Designing a minibinder against a NUDIX hydrolase

The target is a NUDIX hydrolase from Actinomycetes, possibly one domain of a larger protein. The site spans a helix, neighboring strands and loops, and a proline-rich stretch near the C-terminus.

Target sequence: MDQRDEPARADRSDQSGQPDRSGQSDQLGQPDKPGQRDAVVAVLRRGDRLLVIERGPEARRSGYWAPLSGKVEPGESQAEALVREVREEVGLKVFPLAKVWESETDDRQFLLHWWTADVGEGERQGEGEGDGEGEVVMQPGEVSDARWVTVEEFLALEPTFAQDREFFERVLPEIPPPGSAQHPLSRPQ

Starting binder, 67 residues: GPRRIIIDIPLEDDADRAEMEKYLPKTKAYYASQAPPDAITESVLEPVGGKLRLTITIYSPEEYRRR

The predicted pose of the binder on its target:
């Protein structure tokens, strides 16, 4: 029912290859349709790898590989939702950095807000909570697997969502790599 | 007026501010890279109502002179 990243495979001609944020003028005549809701997508990087998860048997679109995502709850900012979802689903403490992209699910039930966040790369060792290591701890039923993948490895996974592949192919290369904040004054270049 | 980006983050313990201060330059640099080359970007990190608020303000040169 909740079809947030549904890649509807029947003879699809929904060839809007790009998210359309200006398409906010909603469809007509649907007073029963829920309004579009907000969700966040976690762009978590360690070196040249990003965290992706396999959606679990209790999740919609079970078996799909995607970055972790979750709904924004009432009263919660997008950054707060990101921190909560990452902790709940994979047990990591993260610090949001920037919102870098928007996309919509195929059924347009959700506007997806893509956020980079740091997981304490290289400096949160030996002192976390629980194991003290910042290891992924999957929420059973919701997450069947979690992997730190390069872009090439993600693009080889199946099944995946078309909009997520667009992010990895087109958007991610324009986002500064993790740990590349060098001098505070590295401005123009 | 100038553009403002507000990022509210949970403030769960005293160390969260220090950690966010380490990451602030990355966030500022990202938003500066999205702005015109002559823009001036400022940032403020402050506790607000049990949250930690990062405000990034992006000025044109004219807006900066008037601020």
């Amino acid at each position: 029912m909740d079809q947030r990243d549904e890649p509807a495979r029947a003879d699809r001609s929904d060839q809007s290859g790009q998210p359309d944020r200006s398409g906010q003028s909603d469809q007509l005549g649907q007073p029963d349709k829920p309004g579009q809701r907000d969700a966040v997508v976690a762009v978590l990087r360690r070196g040249d790898r990003l965290l992706v998860i396999e959606r679990g048997p209790e999740a919609r679109r079970s078996g799909y590989w995607a970055p972790l995502s979750g709904k924004v709850e009432p009263g919660e900012s997008q950054a707060e939702a990101l921190v909560r979802e990452v902790r709940e689903e994979v047990g990591l403490k993260v610090f949001p950095l920037a919102k870098v992209w928007e996309s919509e699910t195929d059924d347009r039930q959700f506007l997806l807000h893509w956020w980079t966040a740091d997981v304490g790369e290289g400096e949160r060792q030996g002192e976390g909570e629980g194991d003290g290591e910042g290891e992924v701890v999957m929420q059973p039923g919701e997450v069947s697997d979690a992997r730190w993948v390069t872009v090439e490895e993600f693009l080889a996974l199946e099944p995946t969502f078309a909009q997520d592949r667009e992010f990895f192919e087109r958007v991610l290369p324009e986002i500064p790599p993790p740990g590349s904040a060098q001098h505070p004054l590295s401005r123009p270049q | 007026g100038p553009r403002r980006i507000i990022i509210d983050i949970p403030l769960e313990d005293d160390a969260d501010r220090a950690e966010m201060e380490k990451y602030l330059p990355k966030t500022k640099a990202y938003y500066a890279s999205q702005a015109p080359p002559d823009a001036i970007t400022e940032s403020v990190l402050e506790p607000v109502g049990g949250k930690l608020r990062l405000t990034i303000t992006i000025y044109s040169p004219e807006e900066y002179r008037r601020r």

Every structure and outcome here is a computed prediction, and none is measured. Each candidate makes one substitution in the working design, the best binder so far, and is compared with it.

1. What is the expected affinity change for the K26Y variant? Prediction: a large increase. In the binder's first helix, K26 touches target L97 and A181 and forms a salt bridge with D118. Tyrosine gives up that bridge but lies against L97, P176, P177 and P178 and hydrogen-bonds to the P176 backbone. Aromatic rings pair well with prolines, which probably explains the gain, though the binder also shifts. K26Y joins the working design.

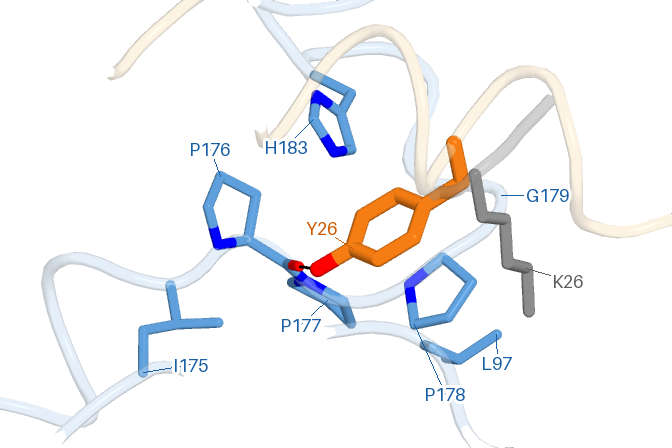
K26Y near target L97 and P176 to P178, with the old side chain gray, the new one orange and target residues blue. Dashes in these pictures mark polar contacts in a single prediction; some don't hold up in repeat predictions, and the text doesn't count them.

2. If K51R were adopted, would it be worth keeping for binding? Prediction: not especially; binding barely changes. On the binder's third strand, either residue rests against target E80 and pairs with its charge. Arginine adds a hydrogen bond to the target's G75 backbone as the binder moves, without evident benefit. K51 stays.

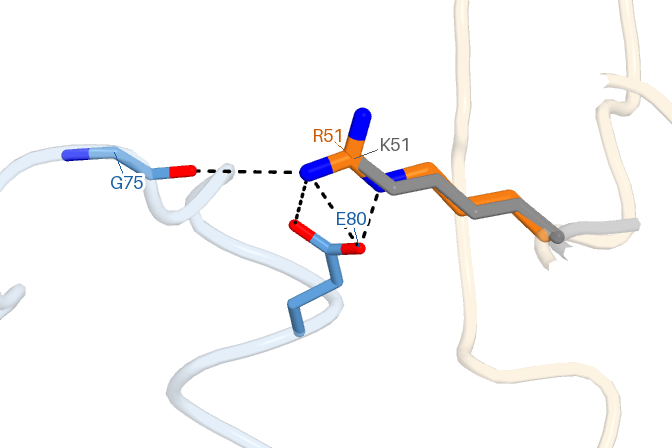
K51R beside target G75 and E80.

3. Does binding survive D16E intact? Prediction: no, it weakens. Both acids, in the binder's first helix, touch target F95 and form a salt bridge with K93. The longer glutamate may crowd this spot: the binder shifts, its D13 loses a bridge to K93, and its I9 leaves F95. D16 stays.

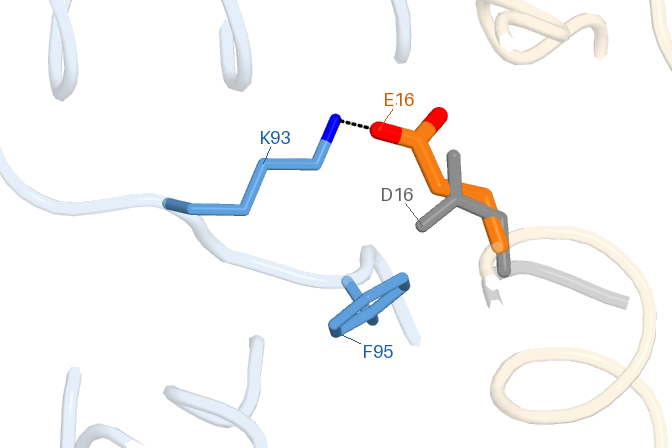
D16E beside target K93 and F95.

4. How does Y30Q change affinity for the target? Prediction: it probably lowers it. Further along the same helix, Y30 covers target A98 and V100. Glutamine keeps only A98, and the binder moves, suggesting that this nonpolar patch needs a broader, less polar side chain. Y30 stays.

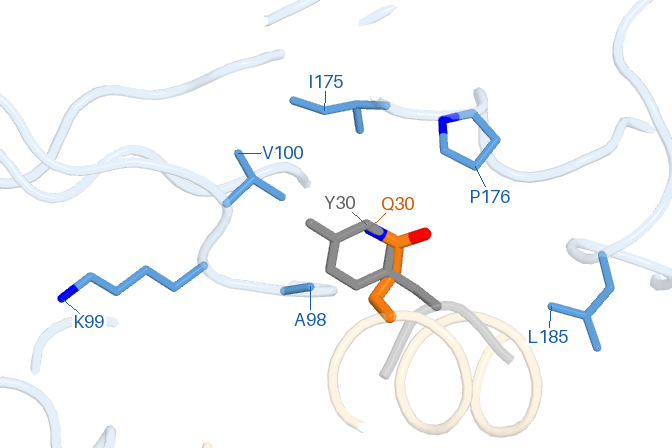
Y30Q near target A98, V100 and P176.

5. What affinity change is expected for T27N? Prediction: a large decrease. The binder's helical T27 both nestles against target L97 and hydrogen-bonds to its backbone. Asparagine keeps the bond but loses the packing, and the binder repositions. Threonine's compact, branched shape, with a methyl beside the hydroxyl, seems to matter. T27 stays.

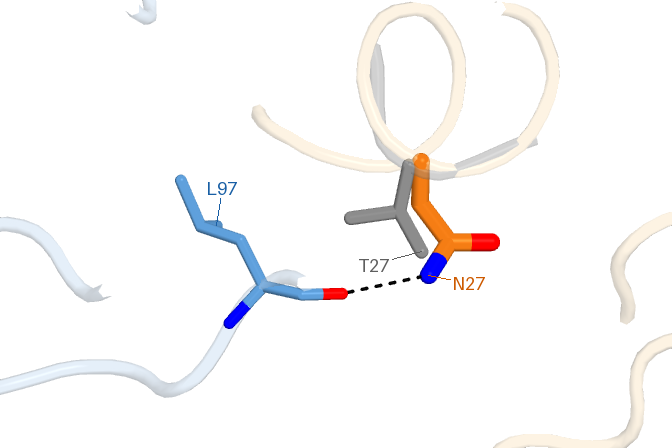
T27N beside target L97.

6. Would E19F be worth keeping for binding? Prediction: not especially; binding is about the same. E19, in the binder's first helix, touches target F95 and sits near the like charge of D118. Phenylalanine removes that charge, keeps F95 and reaches target G120 in a shifted arrangement. The contacts look better, so they do not explain the flat result. E19 stays.

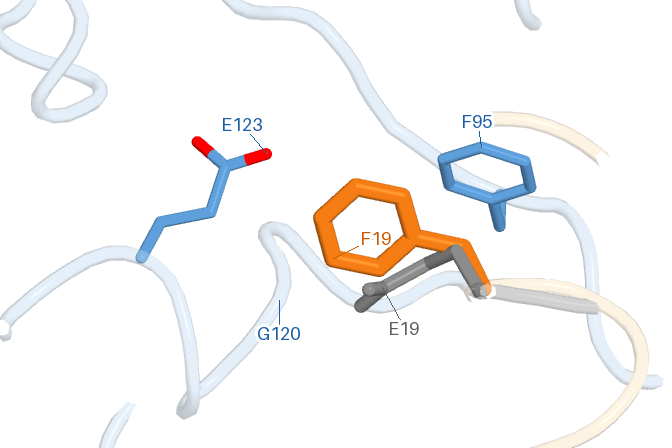
E19F near target F95 and G120, with the old binder overlaid on the new pose.

7. Does binding come through D8R intact? Prediction: no, it weakens greatly. D8, on the binder's first strand, touches target E80. Arginine might seem a natural partner for that acid, yet it loses the contact and shows only a backbone hydrogen bond to target S77. The binder moves, breaking the bridges from its E12 to target R87 and its D13 to K93. Those losses may contribute, but the cause of the movement is unclear. D8 stays.

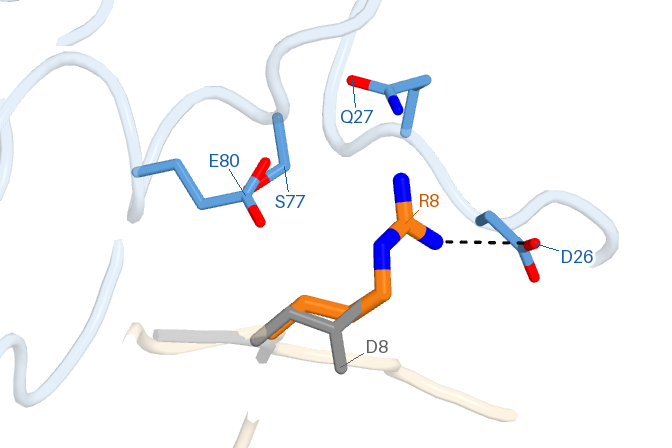
D8R near target S77 and E80, with the old binder overlaid on the new pose.

8. What does Y23D do to affinity? Prediction: it probably lowers it sharply. In the binder's first helix, Y23 lies against target L97, D118 and P178 and hydrogen-bonds to D118. With aspartate, no reliable bound arrangement emerges. A short acid would plausibly lose the packing and repel D118. Y23 stays.

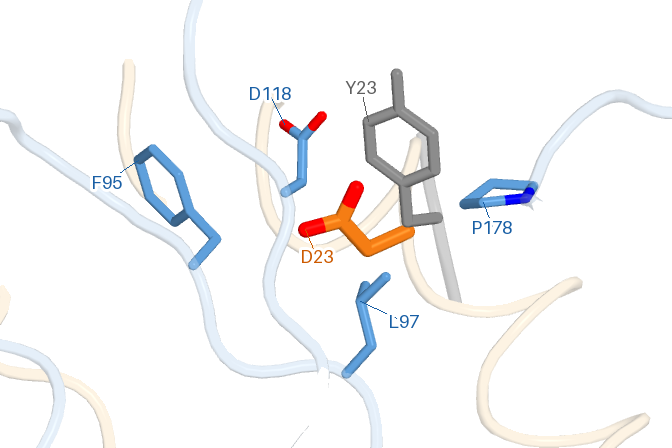
Y23D near target L97, D118 and P178, with the variant overlaid on the earlier design's pose.

9. What is the expected affinity change for D16K? Prediction: a large decrease. Binder D16 pairs with target K93 and touches F95, whereas the lysine variant cannot be placed on the target with confidence. Reversing the charge probably turns attraction into repulsion. Together with D16E, this suggests that both charge and length count, and D16 stays.

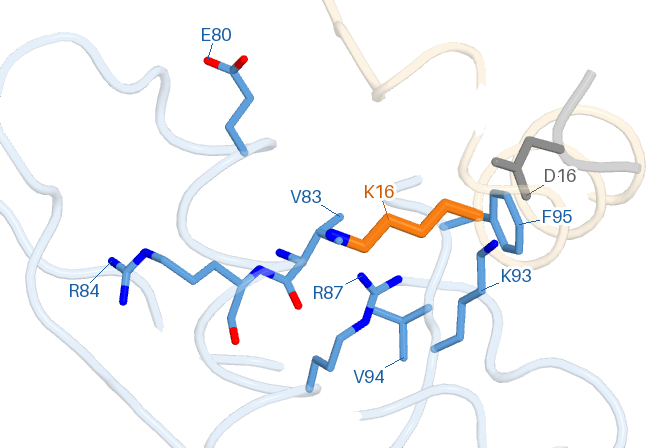
D16K near target R87, K93 and F95, with the variant overlaid on the earlier design's pose.

10. If Y26R were adopted, would binding benefit? Prediction: no, it declines steeply. Arginine restores the salt bridge to target D118 that the original lysine made, but the binder shifts and this position loses L97, the prolines and the hydrogen bond to P176. Both basic residues fare much worse than tyrosine, so covering the target's prolines appears to outweigh a charge pair here. Y26 stays.

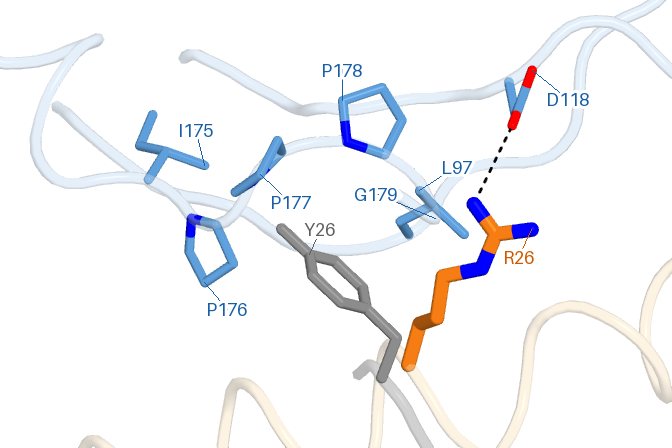
Y26R near target L97, D118 and P176 to P178.

11. Does binding survive Y23E intact? Prediction: no, it weakens greatly. Glutamate reaches further than aspartate, yet again no dependable complex replaces the one in which tyrosine meets target L97, D118 and P178. That both acids fare so poorly points to negative charge beside D118, though loss of the ring could also contribute. Y23 stays.

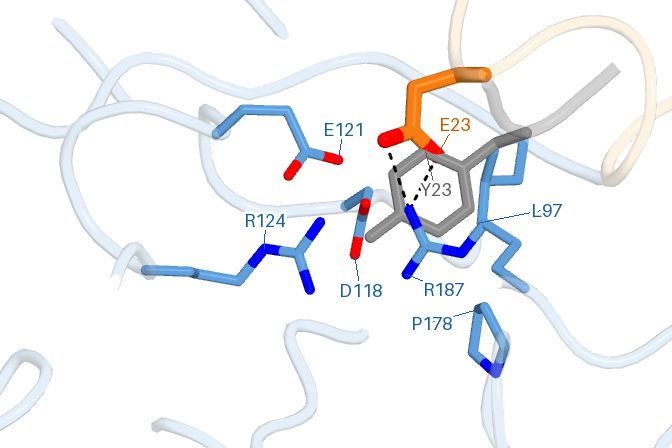
Y23E near target L97, D118 and P178.

12. How does D13T change affinity? Prediction: it probably leaves it unchanged. D13, in the loop before the binder's first helix, forms a salt bridge with target K93, while threonine makes no lasting contact. The bridge seems dispensable, perhaps because binder E12 and D16 also serve K93. With nothing gained, D13 stays.

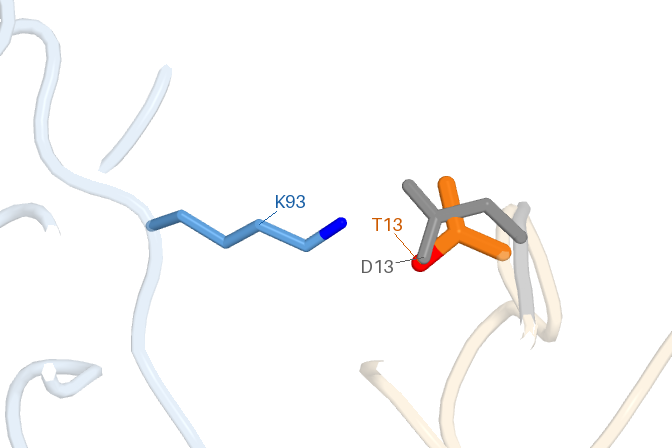
D13T near target K93.

13. What affinity change is expected for E12L? Prediction: a decrease. From the same loop, E12 forms salt bridges with target R87 and K93. Leucine only grazes them, the binder shifts, and its D13 also loses K93. A hydrocarbon side chain cannot pair with these charges, which likely accounts for the decline. E12 stays.

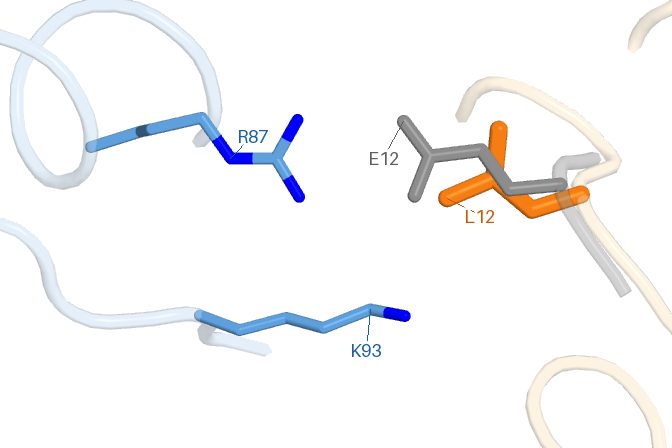
E12L near target R87 and K93, with the old binder overlaid on the new pose.

14. Would Y30F be worth adopting for binding? Prediction: not especially; binding hardly moves. Phenylalanine covers target A98 and V100 just as tyrosine does. Set beside Y30Q, this suggests that the ring does the work and the hydroxyl is optional. Y30 stays.

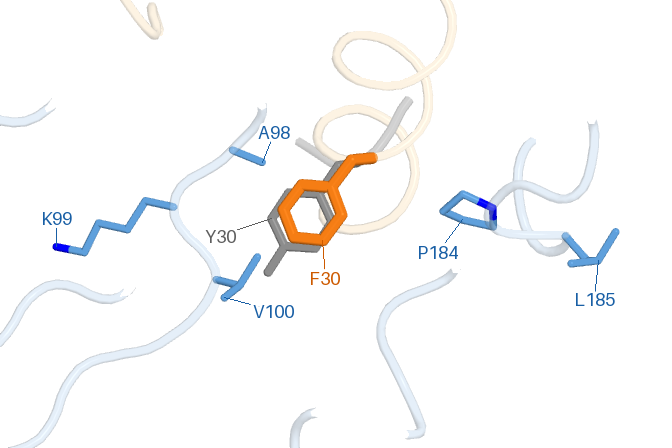
Y30F near target A98 and V100.

15. Does binding come through I7A intact? Prediction: no, it weakens greatly. I7, on the binder's first strand, presses against target W115. With alanine, the binder has no well-defined placement. A lone methyl probably cannot reach the tryptophan, although an effect on the binder's own fold is also possible. I7 stays.

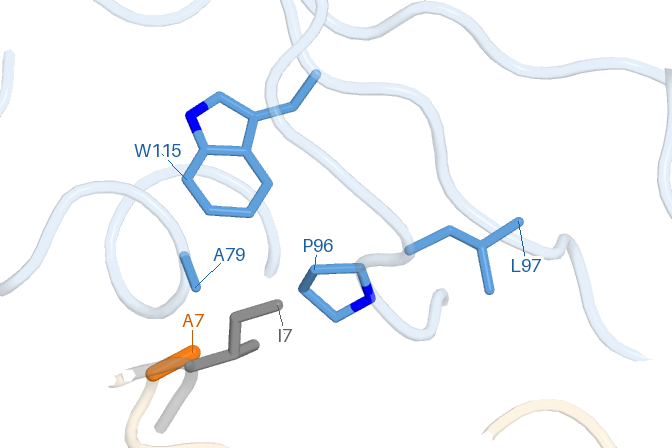
I7A near target P96 and W115, with the variant overlaid on the earlier design's pose.

16. How does Y23R change affinity for the target? Prediction: it probably raises it. Arginine keeps tyrosine's contacts with target L97 and D118, exchanges P178 for F95, and replaces the hydrogen bond to D118 with a salt bridge. Binder E19 also no longer sits close to D118. A long side chain with a positive tip seems to suit both the nonpolar surface and the acid, consistent with the losses for Y23D and Y23E. Y23R joins the working design.

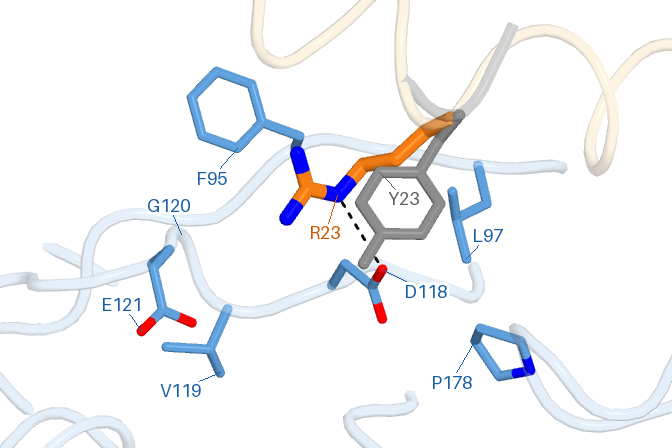
Y23R near target F95, L97 and D118.

The best design overall is Y23R+K26Y. It is predicted to bind far better than the starting binder, with a confidently modelled interface.

Final binder: GPRRIIIDIPLEDDADRAEMEKRLPYTKAYYASQAPPDAITESVLEPVGGKLRLTITIYSPEEYRRR

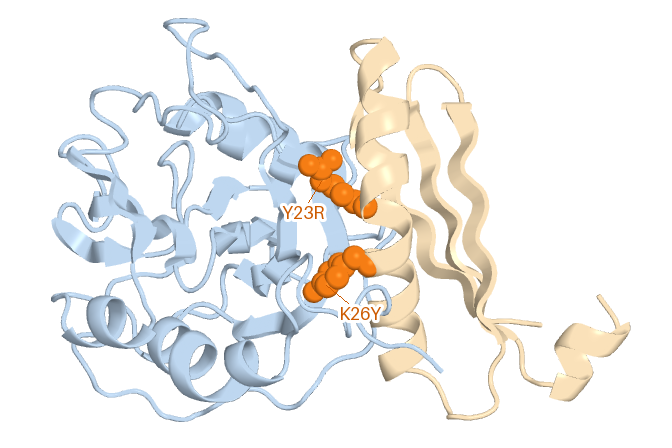
The final complex, with the target pale blue, the binder pale orange and the side chains that differ from the start as orange spheres.

What does this target want from a binder? The predictions favor a helix laid along target F95 to V100. On that helix, they favor tyrosine at position 26 against the target's P176 to P178, arginine at 23 beside D118, threonine at 27 on L97, and an aromatic ring at 30 over A98 and V100. Elsewhere they favor a bulky nonpolar residue such as isoleucine at binder position 7 against target W115, and acids facing the target's basic patch around R87 and K93: glutamate at 12 and the shorter aspartate at 16. Binder I9, P10, M20 and Y31 also make contact but are untested, while positions 13, 19 and 51 tolerate the substitutions tried.

The predictions disfavor acids at binder position 23, basic residues at 26, lysine or glutamate at 16, arginine at 8 and leucine at 12. They also disfavor giving up nonpolar contact at 7, 27 or 30. A salt bridge to target D118 is favored from position 23, where packing is kept, and disfavored from 26, where it comes at the cost of the proline contacts.